# Mutating an antibody Fv against a thioredoxin family protein

Target, a thioredoxin family protein from an uncultured Aquimarina species: MYTEKEHLVLYDFISEHCLPCKMMKPTMVALKKRMKGKIDIVKISADESPDYAKALNLKSFPSFVLVKENNIIWRHSGMLSLKDFIEALNEFVTLKTK

Starting antibody Fv, heavy and light variable domains: VH: QVQLQQPGTDLVKPGASVKLSCKASGYKFTFFFIHWVKQRPGQGLEWIGNIFQIYGHVNQNEKFKNKATLTVDKSSSTAYMHLSSLTSEDSAVYYCAIAGSLLKYWGQGTTLTVSS VL: DIVMTQSQKFMSTSVGDRVSVTCKASQNVGNNLAWYQQKPGQSPKALIYSASKRFSGVPDRFTGSGSGTDFTLTISDVQSEDLTEYFCEQRYSSTVTFGGGTKLEIK

Backbone model:
Amino acid sequence: MYTEKEHLVLYDFISEHCLPCKMMKPTMVALKKRMKGKIDIVKISADESPDYAKALNLKSFPSFVLVKENNIIWRHSGMLSLKDFIEALNEFVTLKTK
Amino acid sequence: QVQLQQPGTDLVKPGASVKLSCKASGYKFTFFFIHWVKQRPGQGLEWIGNIFQIYGHVNQNEKFKNKATLTVDKSSSTAYMHLSSLTSEDSAVYYCAIAGSLLKYWGQGTTLTVSS
Amino acid sequence: DIVMTQSQKFMSTSVGDRVSVTCKASQNVGNNLAWYQQKPGQSPKALIYSASKRFSGVPDRFTGSGSGTDFTLTISDVQSEDLTEYFCEQRYSSTVTFGGGTKLEIK
Repeated sequence: MYTEKEHLVLYDFISEHCLPCKMMKPTMVALKKRMKGKIDIVKISADESPDYAKALNLKSFPSFVLVKENNIIWRHSGMLSLKDFIEALNEFVTLKTK
Repeated sequence: QVQLQQPGTDLVKPGASVKLSCKASGYKFTFFFIHWVKQRPGQGLEWIGNIFQIYGHVNQNEKFKNKATLTVDKSSSTAYMHLSSLTSEDSAVYYCAIAGSLLKYWGQGTTLTVSS
Repeated sequence: DIVMTQSQKFMSTSVGDRVSVTCKASQNVGNNLAWYQQKPGQSPKALIYSASKRFSGVPDRFTGSGSGTDFTLTISDVQSEDLTEYFCEQRYSSTVTFGGGTKLEIK
């Protein structure tokens, strides 16, 4: 049976008036296009859901958390270039296809 | 859409224990807190605690430390609250609620009656 | 624990009026304040988050204001369906607390 447990979700944590978050917009657009069908990307405002910042020990924004089957398998705080983002995430996509 | 399904009623005897359930459905990601809230008849809302589904990490109101135990079954997307040593003061509606990147959602509540 | 106080348990108003419900926190919670509406026999419905931001689908007549310790939910042009109960909530600390509630009644 096919469930959400088998897919990858990247959570993009942002906050209000976060300049690095705004600067990441073009990168996140390109990343979403590149990862279509492979990784779902979900943006979360820490201002709307402050429990996440505490539970995940988020100290700065943007912060990124990759989840597979209810487990965090990768995380990163701060800006990333599109190239570095793709390199980091492709490791997990490739492992799924074996 | 996201739904939180709770049994409508439960009737139990004083001194017994009960396990209330809250099943989340209708959304594809599993990355959320489930909160539990108590409301006695004619009274306000009282936060019991929350549980982070991924880790099972619990934050809990000290008042309920020896009364309520929160757990989650990740495979069924179901949160549980175990209430022990039931008395008439435990008779209330118990809500589960989700808070996260989505709009806040509340279950319909379980009306627990503790009666001889 | 952070105590949330809604000093008026009951408030009388009329359809078409403007009414303000207040909530005071025992310590500074910044803007980590939400407002809920609860009709009899129903679960609470979220209205306002971050002190002043409306959830999707909440009518414009509901306005949240304040920061720190003093918060207000204002209902302009009160409708008959608004004559129910309102709770504030803080999540600044690890222990979530609610205000005691304020019921709006027909004058």

The site combined a helical stretch from Pro50 to Leu56, strand residues including Tyr11, Phe13, Val65, Val67 and Ile72, and loops bearing Glu48 and Asn70. Antibody residues are labelled heavy or light and numbered sequentially along each chain, without a standard antibody scheme; unlabelled residues belong to the target. All structures and effects on binding described here were computed, and none was measured.

Round 1. The mutation was heavy Thr30Leu, in CDR-H1, where threonine lay against Asn70 and hydrogen-bonded to it. Predicted affinity fell, and the starting design remained the running best. The variant could not be placed confidently on the target. Leucine has no hydroxyl, so the starting design may have depended on that hydrogen bond.

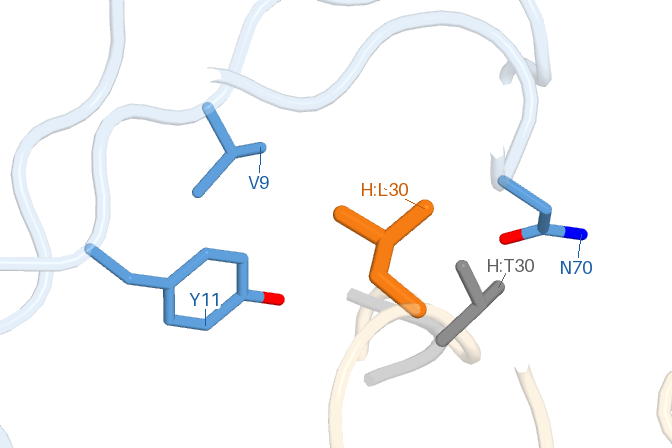
Heavy Thr30Leu with Val9, Tyr11 and Asn70, showing the old side chain in gray, the new one in orange and target residues in blue. These views use one predicted model apiece and draw its polar contacts as dashes; the text counts only contacts that most of the models share.

Round 2. Heavy Phe31Tyr and Ser101Tyr were combined with light Lys53Tyr. Heavy Phe31 nestled among Tyr11, Phe13, Tyr52, Leu56, Val65, Val67 and Ile72; heavy Ser101 grazed Ile44, Ser49 and Tyr52; light Lys53 formed a salt bridge with Glu16. The calculation disfavored the set and gave no reliable binding geometry. Burying a hydroxyl in a hydrophobic pocket could have been costly, as could the added bulk or the removed charge.

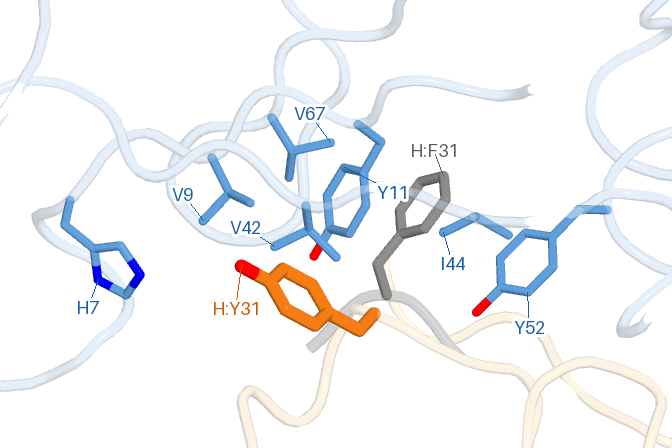
Heavy Phe31Tyr, laid onto the earlier pose, with Val9, Tyr11, Ile44, Tyr52 and Val67.

Round 3. Heavy Ile54Leu was paired with light Ser93Leu. The CDR-H2 isoleucine rested on Val67, Asn70 and Ile72, while the serine only brushed Lys54. The pair was predicted to destabilize the complex and was dropped. The position of the antibody became uncertain. Leucine branches farther from the backbone than isoleucine and may have fitted less well, although the light mutation could also have been responsible.

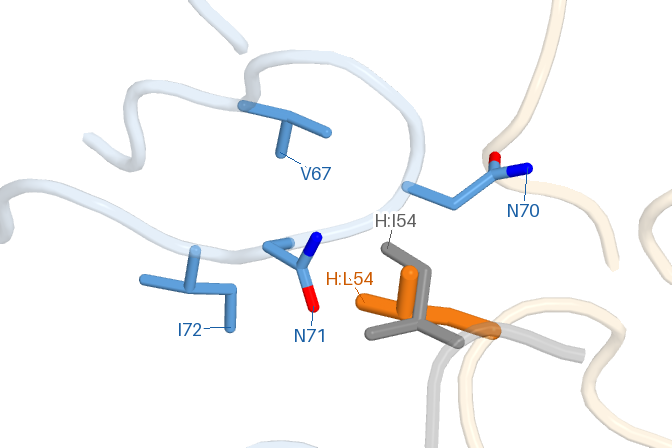
Heavy Ile54Leu with Val67, Asn70, Asn71 and Ile72.

Round 4. The mutations were heavy Phe32Ala, Tyr55Phe and Gly100Tyr. Heavy Tyr55 leaned on Ile72, heavy Phe32 skimmed Tyr52, and heavy Gly100 skimmed Ser49 and Tyr52. Predicted affinity was essentially unchanged, so the running best stood. Heavy Phe55 touched both Leu56 and Ile72, and heavy Tyr100 gained a backbone hydrogen bond with Ser49. However, heavy Ile54 left Ile72 and light Lys53 lost its salt bridge, so gains and losses may have cancelled.

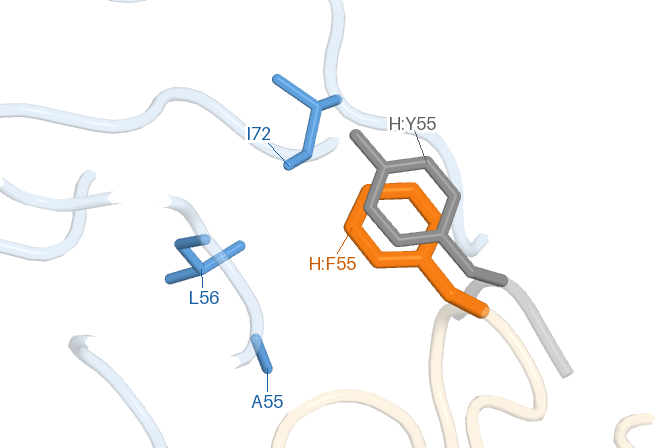
Heavy Tyr55Phe with Ala55, Leu56 and Ile72.

Round 5. Heavy Lys28Thr and Gln53Leu were made with light Arg91Tyr. Heavy Lys28 lay against His7, heavy Gln53 just reached Asn70, and light Arg91 formed a salt bridge with Asp51. The modelled interface improved, and the variant became the running best. Heavy Thr28 now met Val9, light Tyr91 rested on Pro50, and heavy Leu53 made no lasting contact. The new nonpolar contacts may have outweighed the salt bridge, but the contributions could not be separated.

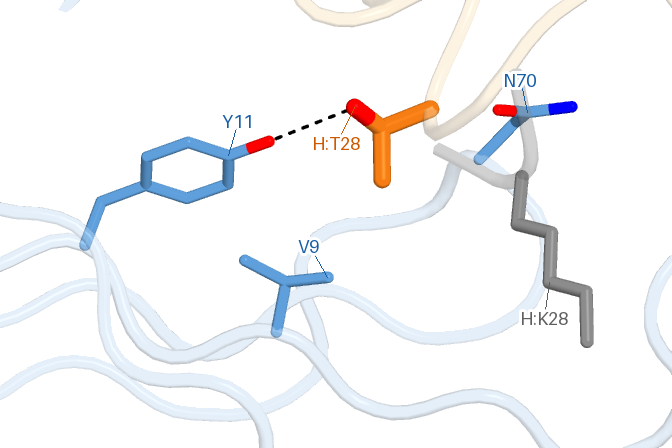
Heavy Lys28Thr with Val9, Tyr11 and Asn70, the old binder laid onto the new pose.

Round 6. Heavy Phe29Asp replaced a CDR-H1 ring that had only marginal contact with Asn70. Predicted affinity rose sharply, and the mutation was carried forward. The aspartate hydrogen-bonded to Tyr11 and lay against Val67. Elsewhere, heavy Asn50 gained a hydrogen bond to Asp51, heavy Ile54 reached Asn71, and heavy His57 met Ala55. A carboxylate is a good acceptor for a tyrosine hydroxyl, and this anchor probably helped seat the neighboring loop as well.

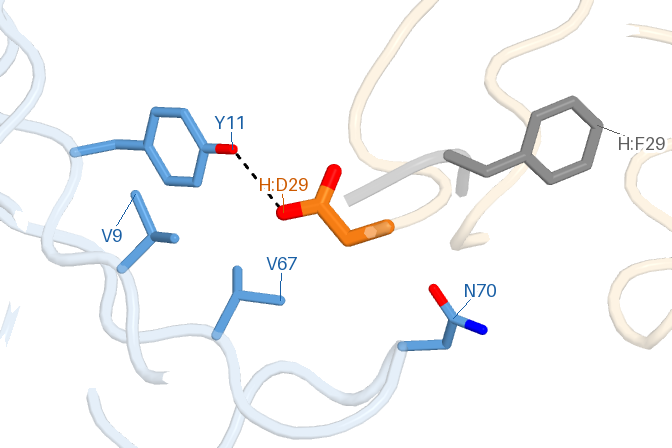
Heavy Phe29Asp with Val9, Tyr11, Val67 and Asn70.

Round 7. Heavy Tyr55Gly was joined by light Ser50Ile. The tyrosine now covered Leu56 and Ile72, and the serine lightly touched Glu48. The calculation strongly disfavored the pair. Neither replacement held a contact, heavy Asp29 left Val67, and heavy Ile54 left Asn71. Removing the whole side chain may have uncovered Ile72 and loosened CDR-H2, while isoleucine offered Glu48 no polar partner.

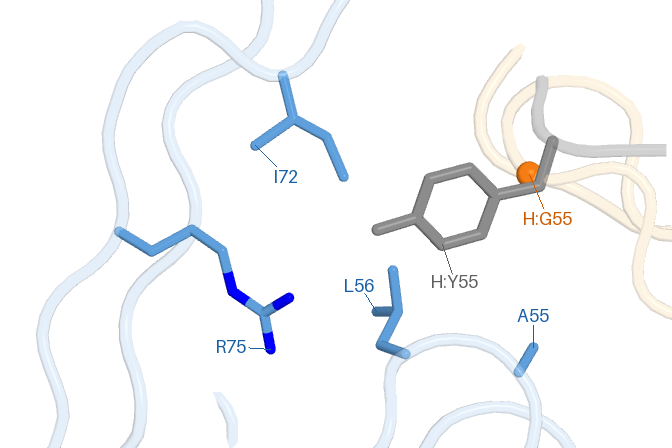
Heavy Tyr55Gly with Ala55, Leu56, Ile72 and Arg75.

Round 8. Heavy Phe33Arg was tried with light Tyr49Lys and Ser50Tyr. The phenylalanine sat against the helix at Asp51, Tyr52 and Ala55, and both light residues grazed Glu48. The modelled interface deteriorated severely, leaving no dependable pose. Although the new positive charges were introduced near acidic residues, any attraction may have been too little to replace a flat ring against the helix.

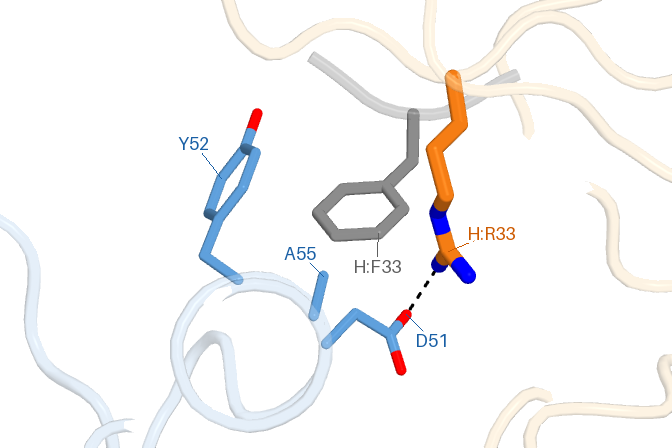
Heavy Phe33Arg with Asp51, Tyr52 and Ala55.

Round 9. Heavy Phe33Arg was next combined with heavy Phe52Ile and Ser101Phe. Heavy Phe33 and Phe52 together covered Asp51, Tyr52, Ala55 and Leu56, while heavy Ser101 brushed Glu48 and Ser49. Predicted affinity fell steeply. Again no pose was convincing. Loss of both rings from the helix was a plausible cause, though extra bulk in CDR-H3 may have contributed.

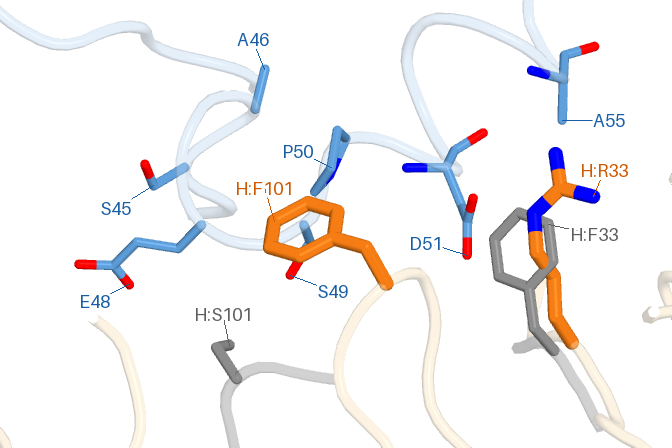
Heavy Phe33Arg and Ser101Phe, laid onto the earlier pose, with Glu48, Ser49, Pro50, Asp51 and Ala55.

Round 10. The mutations were heavy Asp29Phe and Phe31Tyr, with light Ser50Thr. The aspartate bonded to Tyr11 and touched Val67, the phenylalanine filled the hydrophobic pocket, and the serine skimmed Glu48. The set was predicted to destabilize the complex greatly, and its geometry was unresolved. Reversing round 6 probably accounted for some of the loss, so the penalty for heavy Tyr31 remained uncertain.

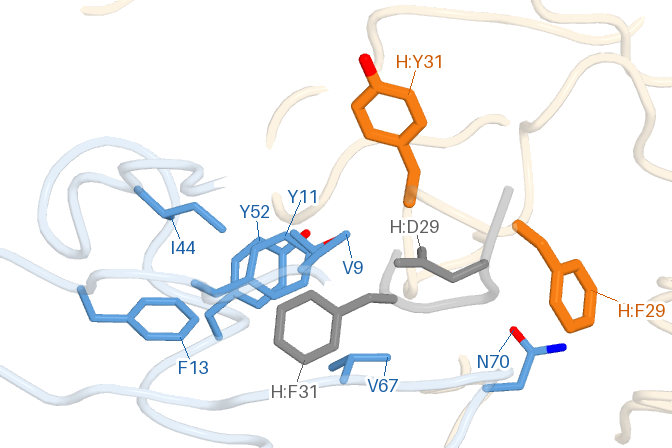
Heavy Phe31Tyr and Asp29Phe, laid onto the earlier pose, with Tyr11, Phe13, Tyr52, Val67 and Asn70.

Round 11. Heavy Leu102Val shortened a CDR-H3 residue that had no persistent target contact. A large fall in predicted affinity followed, and the running best was retained. Valine just reached Glu48, while heavy Ile54 lost Val67 and light Lys53 lost a salt bridge, by then made with Glu48. The residue's own contacts did not explain the result; leucine may have supported the shape of the loop.

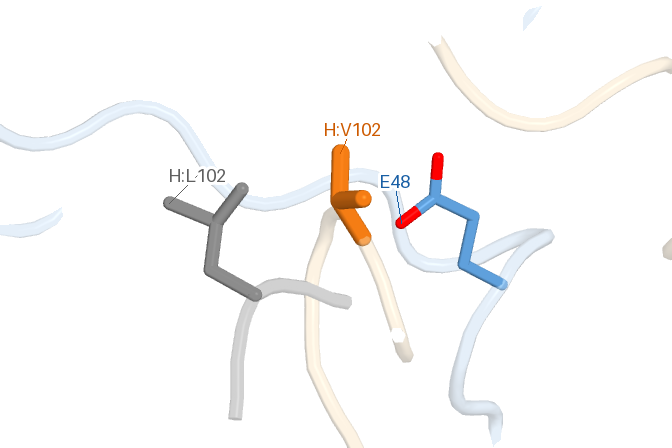
Heavy Leu102Val with Glu48.

Round 12. Heavy Thr30Leu was combined with heavy Tyr55Glu and Gly100Lys. The threonine bonded to Asn70 through both side chain and backbone, the tyrosine covered Leu56 and Ile72, and the glycine grazed Ser49. The calculation favored this variant, which became the running best. Heavy Leu30 kept the backbone bond and packing with Asn70, heavy Glu55 still lay on Ile72, and heavy Lys100 brushed Tyr11, Ser49 and Tyr52. These contacts did not clearly explain the gain. With heavy Asp29 now anchoring the loop, the hydroxyl removed in round 1 may have become dispensable.

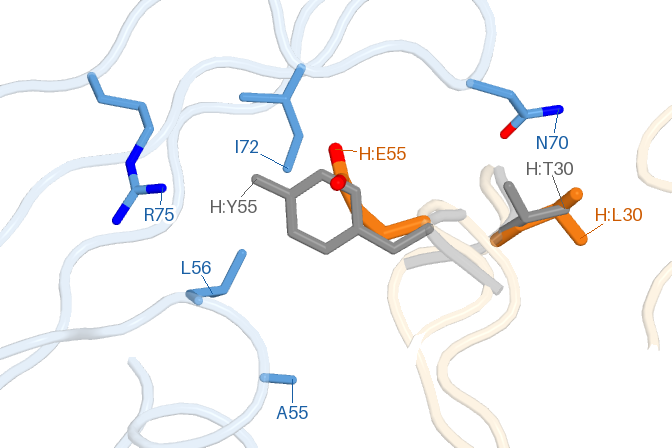
Heavy Tyr55Glu and Thr30Leu with Ala55, Leu56, Asn70, Ile72 and Arg75.

Round 13. Heavy Asp29Lys, Phe32Gly and Ser101Arg were introduced together. The aspartate bonded to and rested on Tyr11, the phenylalanine skimmed Tyr52, and the serine skimmed Glu48 and Ser49. The modelled interface deteriorated markedly. Heavy Lys29 only grazed His7, Val9 and Asn70, and the other replacements made marginal contacts. Losing the acceptor for Tyr11 was the likeliest cause, although glycine could also have loosened CDR-H1.

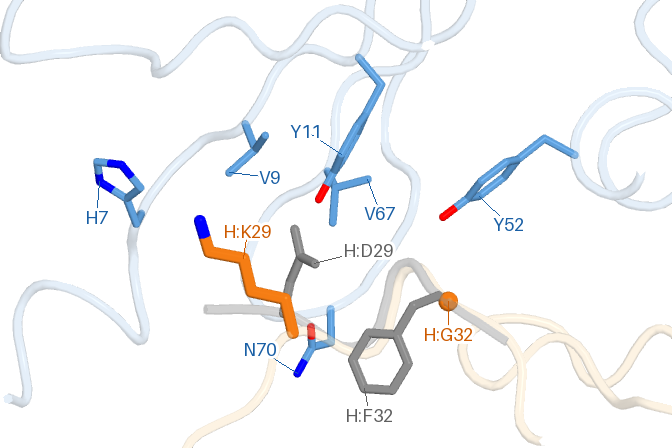
Heavy Asp29Lys and Phe32Gly with His7, Val9, Tyr11, Tyr52, Val67 and Asn70.

Round 14. Heavy Leu30Ala was paired with heavy Ser101Gln. The leucine held Asn70 by packing and a backbone bond, and the serine lightly touched Glu48 and Ser49. The calculation showed no clear preference, and neither mutation was kept. Heavy Ala30 still touched Asn70 and bonded to Glu69, backbone to backbone. Heavy Gln101 met Ile44 and made a backbone bond with Ser49. Heavy Asp29 traded packing on Tyr11 for Glu69, and heavy Phe31 lost its backbone bond to Tyr52, suggesting a roughly even exchange.

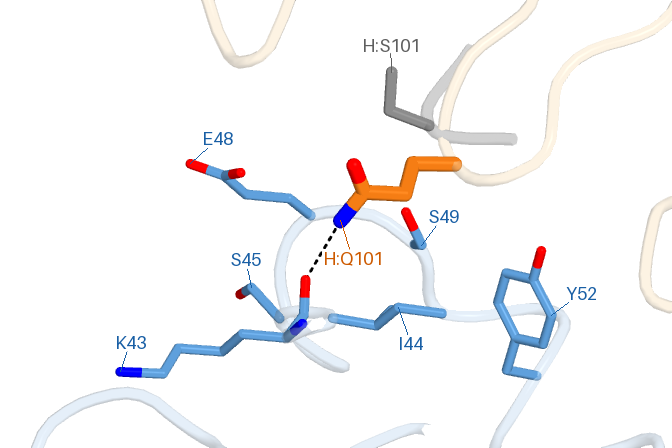
Heavy Ser101Gln with Ile44, Glu48, Ser49 and Tyr52.

Round 15. Heavy Ala99Arg and light Asn31Ser altered residues in CDR-H3 and CDR-L1 that had no regular contact with the target. Predicted affinity rose, and both were carried forward. The arginine just reached Asp51 and Tyr52, and the serine remained out of contact. Heavy Thr28 gained His7, whereas heavy Asn50 lost its bond to Asp51 and light Tyr91 left Pro50. Positive charge near Asp51 may have helped, but the contacts offered no firm explanation.

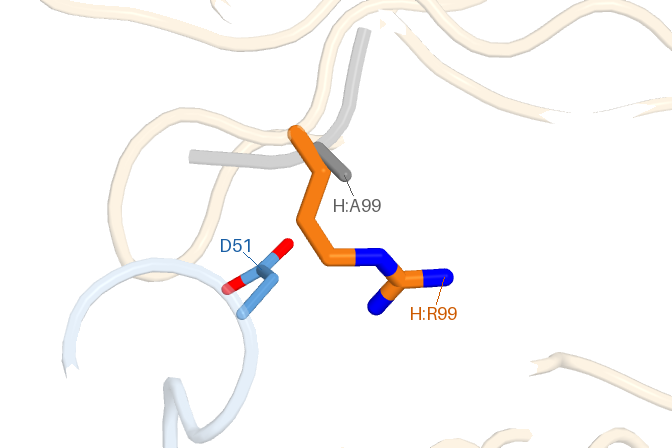
Heavy Ala99Arg with Asp51.

Round 16. Heavy Ser101Gly and Lys104Ile were made with light Gly30Asn. Of the original residues, only the serine, now against Ile44, touched the target consistently. The set was predicted to stabilize the complex and became the running best. Heavy Gly101 formed backbone hydrogen bonds with Ser49 and Tyr52, and light Asn32 settled on Pro50; the other replacements stayed clear of the target. Glycine may have let the loop approach more closely, though its effect was not isolated.

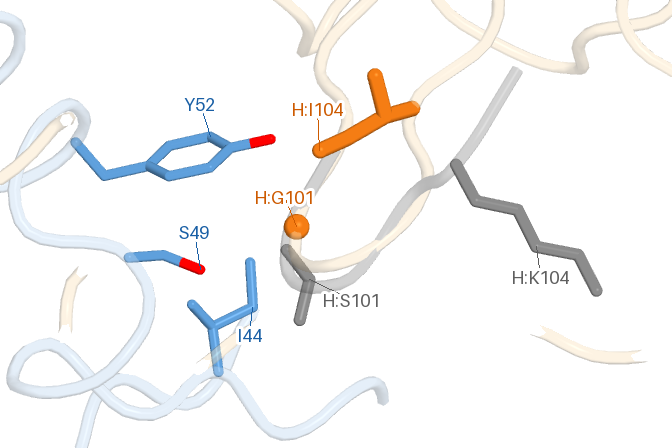
Heavy Ser101Gly and Lys104Ile with Ile44, Ser49 and Tyr52.

Round 17. Heavy Asp29Phe and Leu30Gln were combined with light Ser94Trp. The aspartate bonded to Tyr11 and touched Val67 and Glu69, the leucine engaged Glu69 and Asn70, and the serine hydrogen-bonded to Lys54. Predicted affinity dropped substantially. Heavy Phe29 rested on Val9, heavy Gln30 retained Asn70, and light Trp94 touched Lys54 without bonding. Heavy Lys100 lost a hydrogen bond to Tyr11, heavy Thr28 left His7, and heavy Ile54 left Ile72. Dismantling the polar contacts around Tyr11 probably contributed much of the loss.

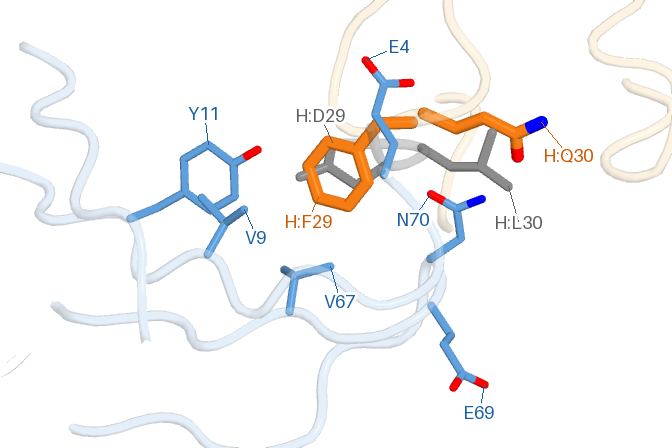
Heavy Asp29Phe and Leu30Gln with Val9, Tyr11, Val67, Glu69 and Asn70.

Round 18. The mutations were heavy Tyr27Leu, Phe33Val and Ile54Thr. The tyrosine had no stable contact, the phenylalanine lay on Asp51, Tyr52 and Ala55, and the isoleucine spanned Val67, Asn70, Asn71 and Ile72. The set was heavily disfavored by the calculation. No trustworthy pose emerged, perhaps because smaller side chains left both the helix and the strand patch poorly covered.

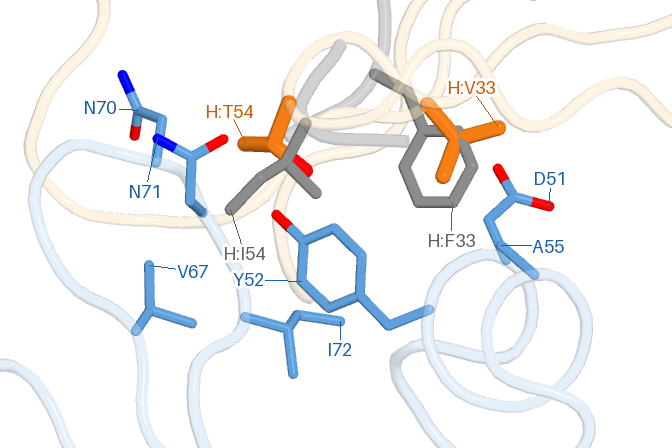
Heavy Ile54Thr and Phe33Val with Asp51, Tyr52, Ala55, Val67, Asn70 and Ile72.

The best design overall came from round 16 and accumulated the mutations of rounds 5, 6, 12, 15 and 16. Its interface was modelled with confidence, and its predicted affinity was far above that of the starting design.

Final sequences: VH: QVQLQQPGTDLVKPGASVKLSCKASGYTDLFFFIHWVKQRPGQGLEWIGNIFLIEGHVNQNEKFKNKATLTVDKSSSTAYMHLSSLTSEDSAVYYCAIRKGLLIYWGQGTTLTVSS VL: DIVMTQSQKFMSTSVGDRVSVTCKASQNVNSNLAWYQQKPGQSPKALIYSASKRFSGVPDRFTGSGSGTDFTLTISDVQSEDLTEYFCEQYYSSTVTFGGGTKLEIK

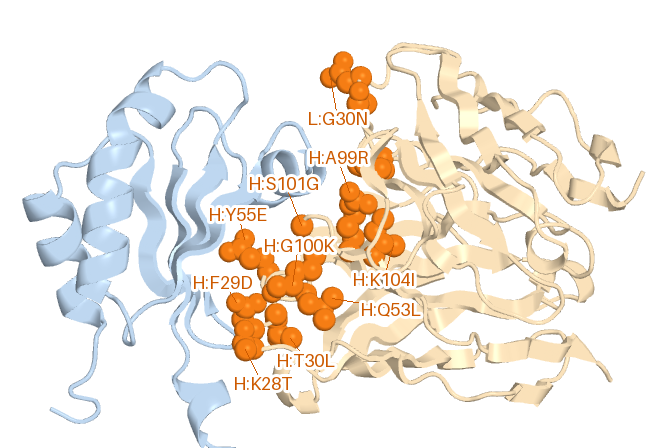
The final complex, with the target in pale blue, the binder in pale orange and side chains that differ from the start as orange spheres.

Against this target, the predictions favored a hydrophobic core with polar anchors around it. Heavy Phe31 filled the pocket lined by Tyr11, Phe13, Tyr52, Leu56, Val65 and Val67; heavy Phe33 and Phe52 laid rings on the helix; and heavy Ile54 covered Val67 and Ile72. Every variant altering these residues was disfavored, though each also carried other mutations. The clearest gain came from heavy Asp29, a short acceptor for Tyr11, which also bonded to heavy Lys100 in the final model.

At the edges, the predictions favored designs with a side chain at heavy 55 to cover Ile72, glycine at heavy 101 for backbone bonding, and leucine at heavy 102. Heavy 30 accepted different side chains in the later designs. The light chain supplied polar partners, with light Ser50 and Lys53 meeting Glu48 and light Ser94 meeting Lys54. The calculations argued against phenylalanine or lysine at heavy 29 and valine at heavy 102. On the weaker evidence of combined mutations, they also argued against tyrosine at heavy 31, loss of the ring at heavy 33, aromatic residues or arginine at heavy 101, and larger residues at light 50.